# Nanobody variants against a DUF5133 protein

The target was a DUF5133 domain-containing protein from Streptomycetaceae. Its site was a helical surface where small nonpolar side chains lay among charged ones. All structures and binding effects described here were inferred by computation, and none was observed in an experiment.

Target sequence: MLMAHPVVLKNLIAQYEALCVLHAEEGSETVRQRMDDVAYTLCVSTGTRDLDTALAAARQQLPGARPEDGSLLTA

Starting nanobody (VHH): QLQLVESGGGLVQAGGSLRLSCTASGSGGNMGWFRQGPGKEREFVAYIFYFTGNTYYADSVKGRFTISRDNAKNTLYLQMNSLKSEDTAVYYCAANRDEYGDLEVWGKGTRVTVSS

A model of the two together, with the target as the first chain:
């Protein structure tokens, strides 16, 4: 199962968190639309169907072995 | 059903400190503190993200308030230092369980009064 590189996932999570805070401060419809777009991208990048599942999947990639494309020692 | 119960509010002199607690009946995901002062709309105070543990603060409380969480006890804290009269408000604990962050679970609130 192909998943986006951990650096991409980390950046997407950072974008989501920044938008969550902005929404909490301002509550604008424009911010909400951006949150939906990032949530969709997270789902696509993790092969999942909803944000909670996407975040869980992305989290599993981040705390694992050092994220290296094409492992030097193991697969 | 997630339930949130705030405690720790009270009367405190300006310049003083107070610590609020929010006990959750389970994991609340992302959590935060909001407040509503007399005659004002509810405003954001501080947020802590479940996944990363990152914290964020409203400009009006930066450097004075600290949000933290004890995941083992499902308890969120707000340490409030250098309190000012404008911090007088009902403080609400909130948790975000919605997959898109829209649906929030709220506590009943705890009153903080800062006397001059």
């Amino acid at each position: 199962m192909l998943m986006a590189h951990p650096v991409v996932l980390k950046n997407l999570i950072a974008q989501y968190e920044a938008l969550c805070v902005l929404h909490a401060e301002e509550g604008s419809e424009t911010v909400r639309q951006r949150m939906d777009d990032v949530a969709y991208t997270l789902c696509v990048s993790t092969g999942t169907r909803d944000l909670d599942t996407a975040l869980a999947a992305a989290r599993q990639q981040l705390p694992g072995a050092r994220p290296e494309d094409g492992s030097l020692l193991t697969a | 059903q997630l339930q949130l119960v705030e405690s720790g509010g009270g009367l405190v002199q300006a310049g003083g400190s107070l610590r609020l607690s929010c006990t959750a009946s389970g994991s609340g995901g992302n959590m935060g503190w909001f407040r509503q002062g007399p005659g004002k709309e509810r405003e954001f105070v501080a947020y802590i993200f479940y996944f990363t543990g990152n914290t964020y603060y409203a400009d009006s409380v930066k450097g004075r308030f600290t949000i933290s969480r004890d995941n083992a006890k499902n308890t969120l804290y707000l340490q409030m230092n250098s309190l000012k009269s404008e911090d007088t408000a009902v403080y609400y604990c909130a948790a975000n369980r919605d997959e898109y962050g829209d649906l929030e679970v709220w506590g009943k609130g705890t009153r903080v009064t800062v006397s001059s």

Residues are numbered sequentially along each chain, without an antibody numbering scheme. Each step edited the working design, meaning the best variant up to that point.

## CDR2 and its flanking strands

Step 1 made Y47K, on the strand leading into the nanobody's CDR2 loop, and predicted affinity was lower. Y47 had only grazed target C20, yet the lysine variant could not be placed reliably. A charge may have been unwelcome beside this nonpolar part of the helix.

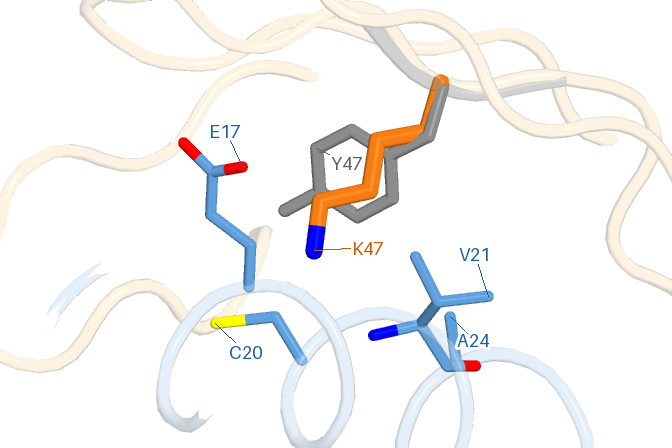
Y47K laid onto the earlier pose, with the old side chain gray, the new one orange and target C20, V21 and A24 blue. Here and below, any dashes link polar atoms that lie close in one sampled model; a bond that most other predictions lack is treated as absent in the text.

Step 2 tried Y47S, which was also expected to be a weaker binder. No dependable pose emerged. Since small, neutral serine did not serve either, the loss of the ring near target C20 explained both results more plausibly than charge alone.

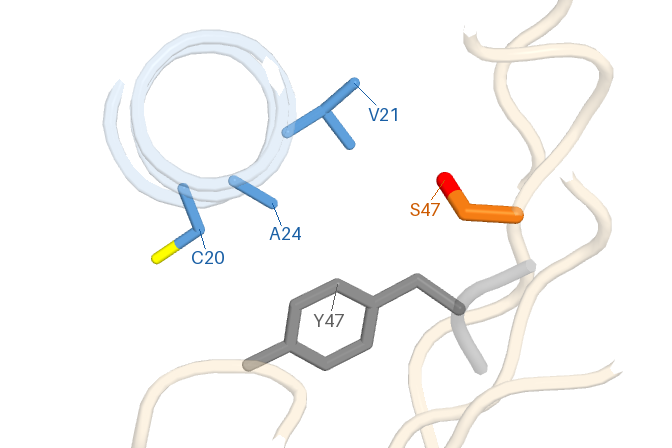
Y47S beside target C20, V21 and A24.

With F49K in CDR2, step 3 lowered predicted affinity. The phenylalanine had rested against target E17, C20 and V21. Lysine could in principle pair with that glutamate, but its pose was uncertain, suggesting that a broad nonpolar face mattered more.

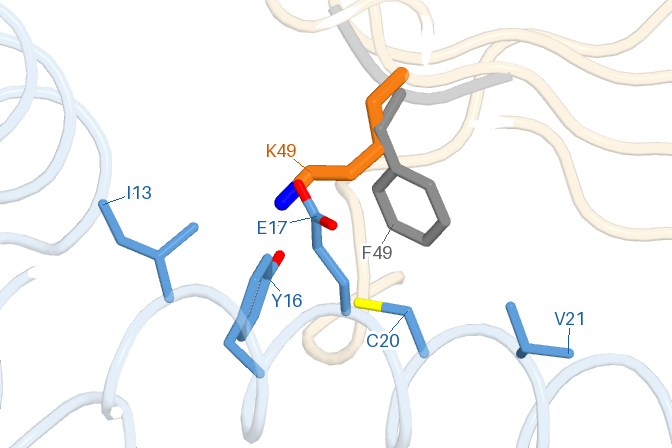
F49K laid onto the earlier pose, near target E17, C20 and V21.

Step 4, N54D, gave what was expected to be a weaker binder. Binder N54 had hydrogen-bonded to target E17, and the variant had no convincing placement. Aspartate probably replaced a hydrogen-bond donor with a charge that repelled the glutamate.

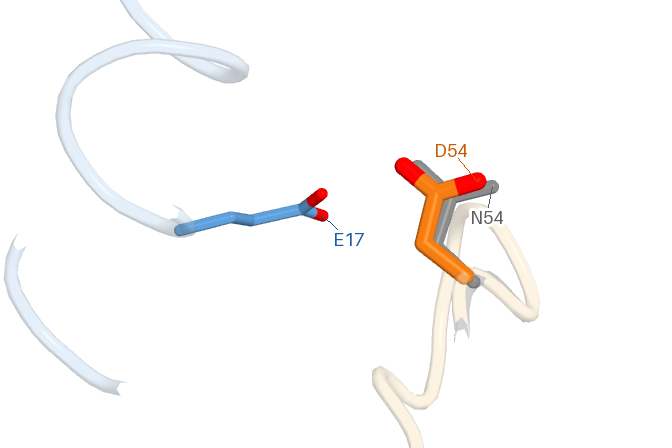
N54D laid onto the earlier pose, near target E17.

Step 5 introduced F51Y in CDR2, and predicted affinity was higher. F51 had lain against target I13, R59 and L62. In a shifted pose, tyrosine packed against target D52, L55 and A56, hydrogen-bonded to D52 and made a backbone hydrogen bond with R59. Binder Y56 gained packing and a hydrogen bond with target E17, while framework residue F44 traded target A24 for V21. The added hydroxyl seemed to suit a patch that was both acidic and nonpolar. F51Y entered the working design.

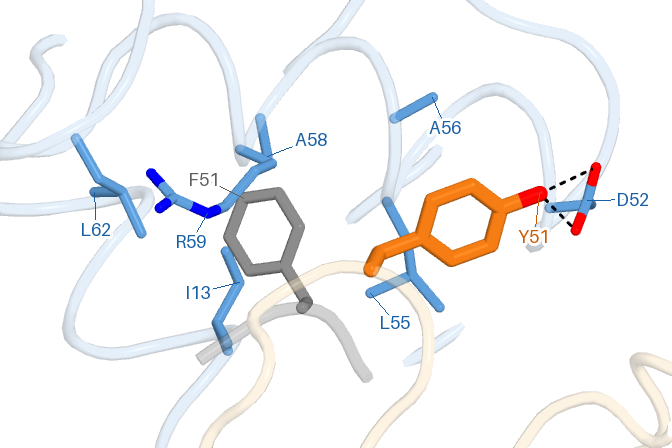
F51Y among target I13, D52, L55, A56, R59 and L62.

## CDR3 and neighboring contacts

Step 6 made Y100F in CDR3, leaving predicted affinity about the same. Tyrosine had packed against target D36 and A39, whereas phenylalanine met A39 and L51, and binder F44 regained target A24. The hydroxyl appeared dispensable here, but the working design kept Y100.

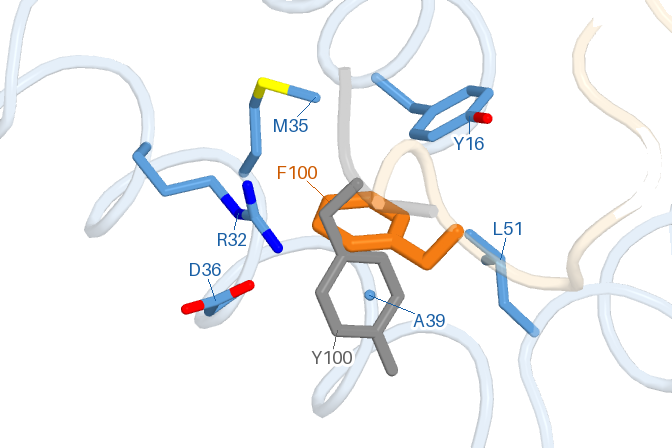
Y100F near target D36, A39 and L51.

After N96D+L103V in step 7, the nanobody was expected to be a much stronger binder. N96 had lacked a consistent partner, and D96 just brushed target C20. V103 settled against target A24, which leucine had only skimmed. Between the edited positions, binder E99 and Y100 gained backbone hydrogen bonds to target Y16 and H23, respectively, and Y100 also reached target M35. CDR3 may have become better seated overall, though neither edit could be credited alone. Both were carried forward.

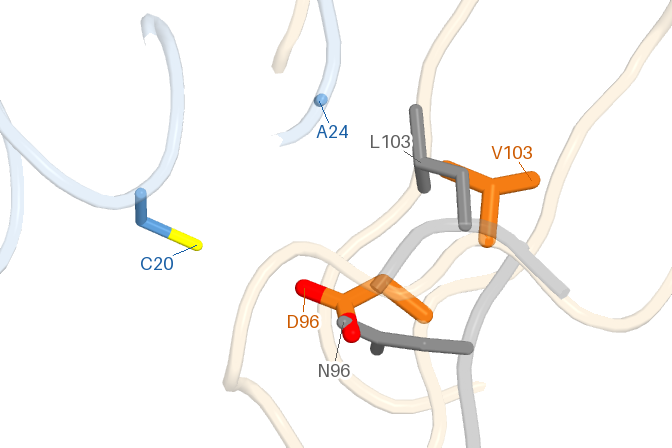
N96D+L103V beside target C20 and A24.

Step 8 combined Y50N+D102L, one edit in each of CDR2 and CDR3, and predicted affinity was far lower. Y50 had made only glancing contact with target E68, but D102 had formed a hydrogen bond to target H23 and a salt bridge with R32. Leucine can make neither, a plausible reason why no reliable pose remained, although Y50N may have contributed.

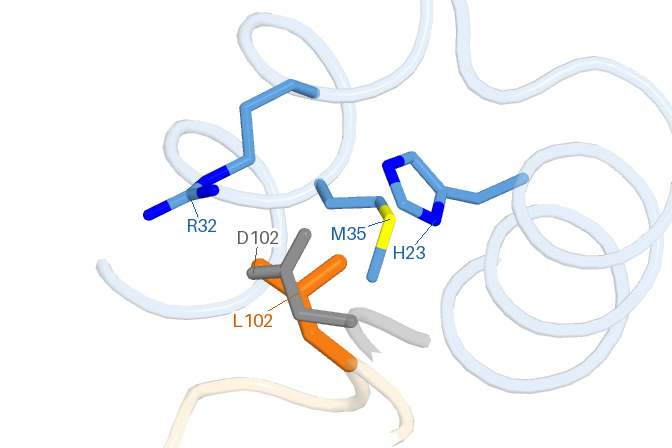
D102L near target H23, R32 and M35.

Predicted affinity was higher with E99G in step 9. The glutamate had packed against target L55 but sat near the like charge of target D52. Glycine gave up that packing and kept the backbone hydrogen bond to target Y16, so relief from repulsion probably outweighed the lost contact. E99G joined the working design.

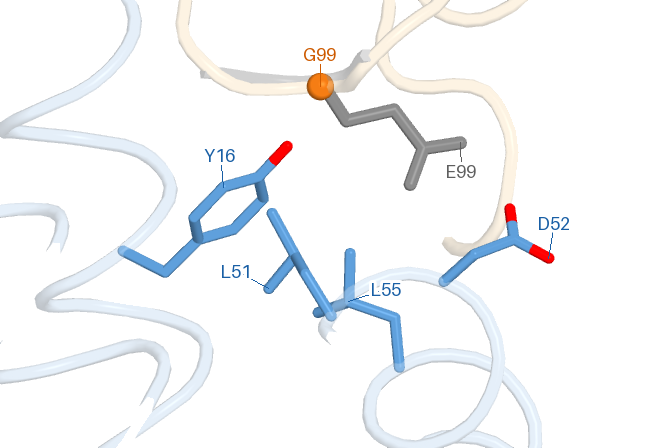
E99G near target Y16, D52 and L55.

Step 10, Y100L, was expected to yield a weaker binder. Leucine preserved the backbone hydrogen bond to target H23 and the packing against R32, M35 and L51, but no longer reached A39. It apparently filled this space less completely than an aromatic ring.

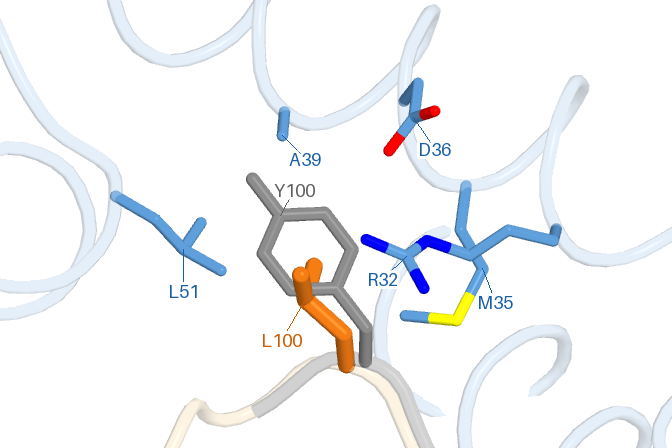
Y100L among target R32, M35, A39 and L51.

## Both loops across the helical face

Step 11 paired T52K+Y100D, and predicted affinity was much lower. T52 had hydrogen-bonded to target E17, while Y100 had nestled among target R32, M35, A39 and L51. The variant had no trustworthy pose. A short, charged aspartate seemed a poor match for that largely nonpolar space, but its effect could not be separated from the lysine's.

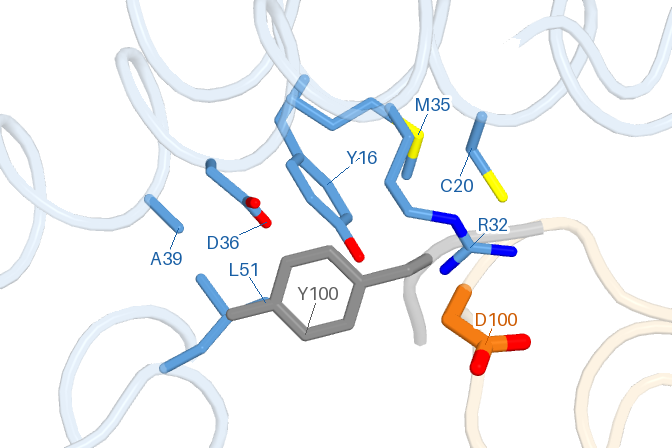
Y100D among target R32, M35, D36, A39 and L51.

The F49N variant of step 12 was expected to be a far weaker binder. The ring had covered target Y16, E17, C20 and V21, and with asparagine the nanobody's placement became uncertain. As with lysine earlier, a polar side chain seemed unable to replace that packing.

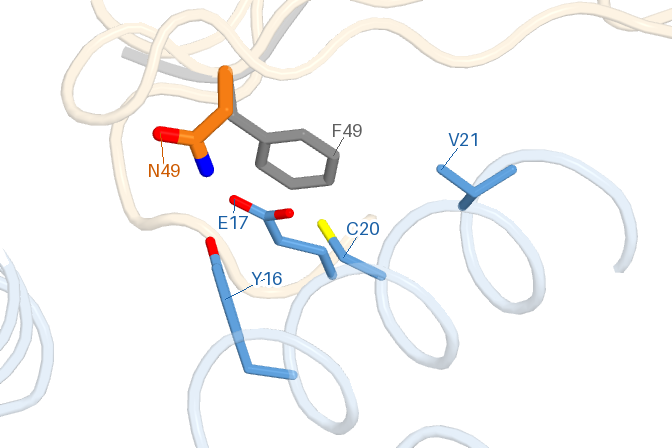
F49N laid onto the earlier pose, near target Y16, E17, C20 and V21.

In step 13, G101I sharply lowered predicted affinity. This CDR3 glycine had lightly touched target C20, H23 and A24, whereas isoleucine grazed only A24. Binder Y47 lost its packing against target V21 and A24, and binder Y100 lost its backbone hydrogen bond to target H23 while gaining a hydrogen bond to D36. The branched side chain may have pried the loop away from the helix.

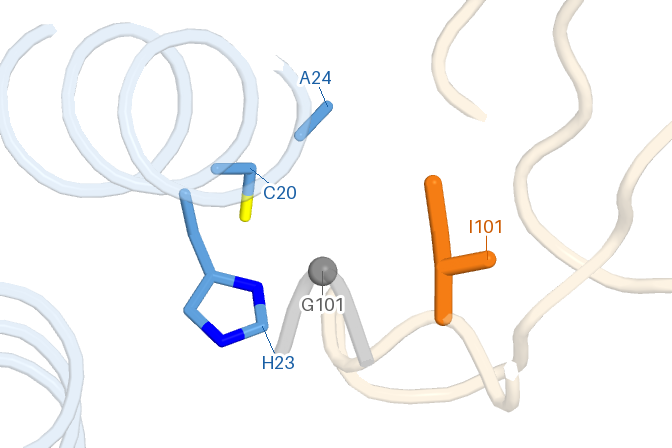
G101I beside target C20, H23 and A24.

Step 14 made Y100R+V103L, and predicted affinity was lower. The pose shifted, and arginine replaced the tyrosine's packing and its bond to target H23 with a backbone hydrogen bond to target R32. L103 skimmed target A24, where V103 by then had no steady contact. Binder Y51 gained packing against target R59, but binder Y47 lost target A24. Removing the ring was a likely cost, although the two edits were not separated.

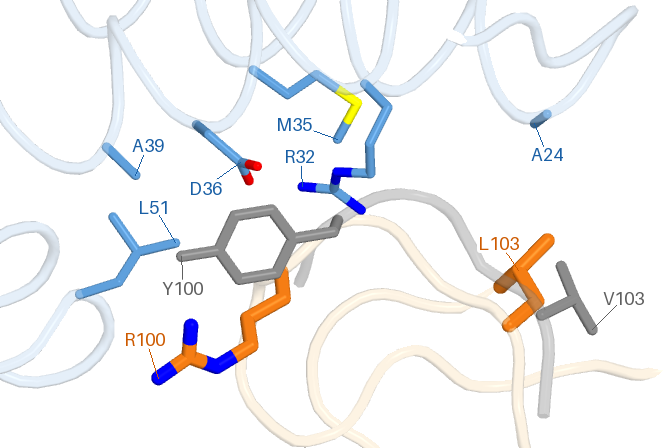
Y100R+V103L near target A24, R32, M35, A39 and L51.

With F49Y in step 15, the nanobody was expected to be a weaker binder. Tyrosine hydrogen-bonded to the backbone of target E17 and still packed against E17 and C20, but lost Y16 and V21. Binder Y56 also lost its hydrogen bond and packing with target E17. Accommodating the hydroxyl apparently cost more than its new bond returned.

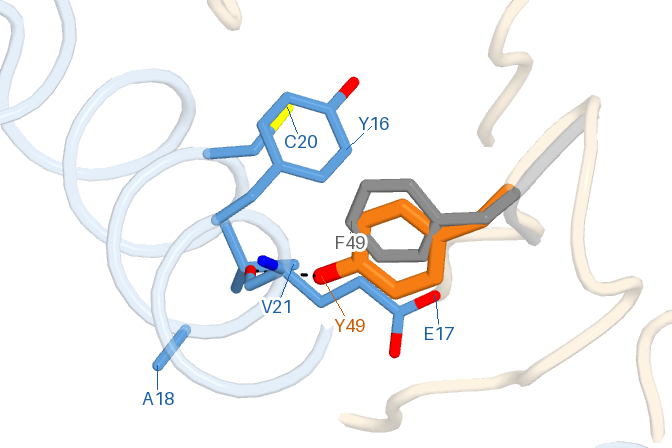
F49Y beside target Y16, E17, C20 and V21.

Step 16 tested Y51K+G101L, for which predicted affinity was far lower. No reliable pose was found. Lysine removed the tyrosine that had engaged target D52, L55, A56 and R59, while leucine added bulk where glycine had approached target C20, H23 and A24. Either could have been responsible, and the latter echoed G101I.

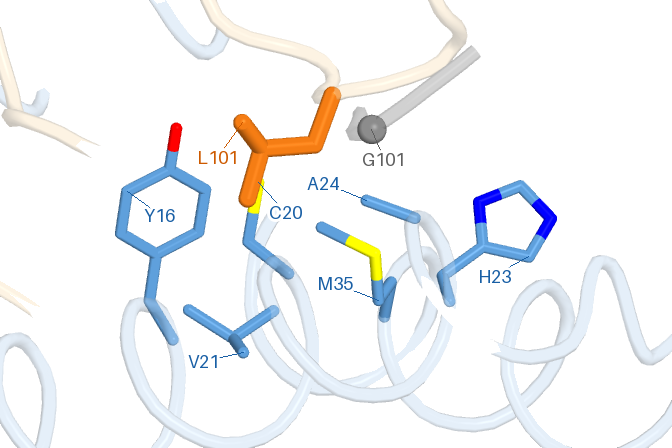
G101L laid onto the earlier pose, near target C20, H23 and A24.

Step 17, Y100G, left predicted affinity lower. Packing against target R32, M35, A39 and L51 disappeared, and the backbone hydrogen bond moved from target H23 to R32. Binder Y47 also lost target A24. A backbone contact alone seemed insufficient to make up for the ring.

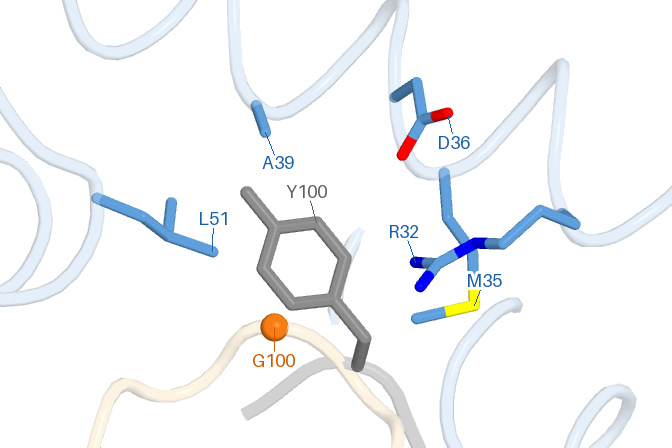
Y100G among target R32, M35, A39 and L51.

## The whole interface

The best design was the one from step 9, carrying F51Y+N96D+E99G+L103V. It was expected to be a much stronger binder than the start, and its interface was modelled with confidence.

Final nanobody: QLQLVESGGGLVQAGGSLRLSCTASGSGGNMGWFRQGPGKEREFVAYIFYYTGNTYYADSVKGRFTISRDNAKNTLYLQMNSLKSEDTAVYYCAADRDGYGDVEVWGKGTRVTVSS

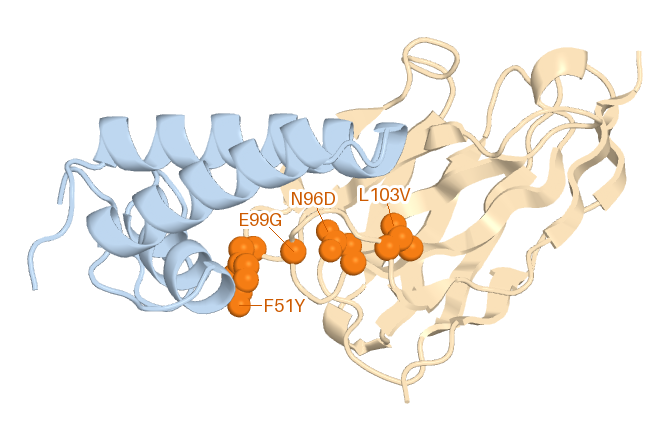
The final complex, with the target pale blue, the binder pale orange and side chains that differ from the start as orange spheres.

Around CDR2, the predictions favored aromatic side chains: Y47 and F49 over target C20 and V21, and Y51 where it could both pack and hydrogen-bond at target D52. Neutral donors at binder T52, N54 and Y56 surrounded target E17. Binder N30, F34 and F44 added contacts along the same helix but were never varied.

In CDR3, they favored an aromatic ring at 100, either tyrosine or phenylalanine, flanked by glycines at 99 and 101, with backbone hydrogen bonds to target Y16 and H23. Support for D96 with V103, and for an acidic residue at 102 opposite target R32, came only from paired edits. The predictions argued against replacing the interface rings with nonaromatic side chains, adding a hydroxyl at binder position 49 or bulk at 101, and placing negative charge beside target E17 or D52.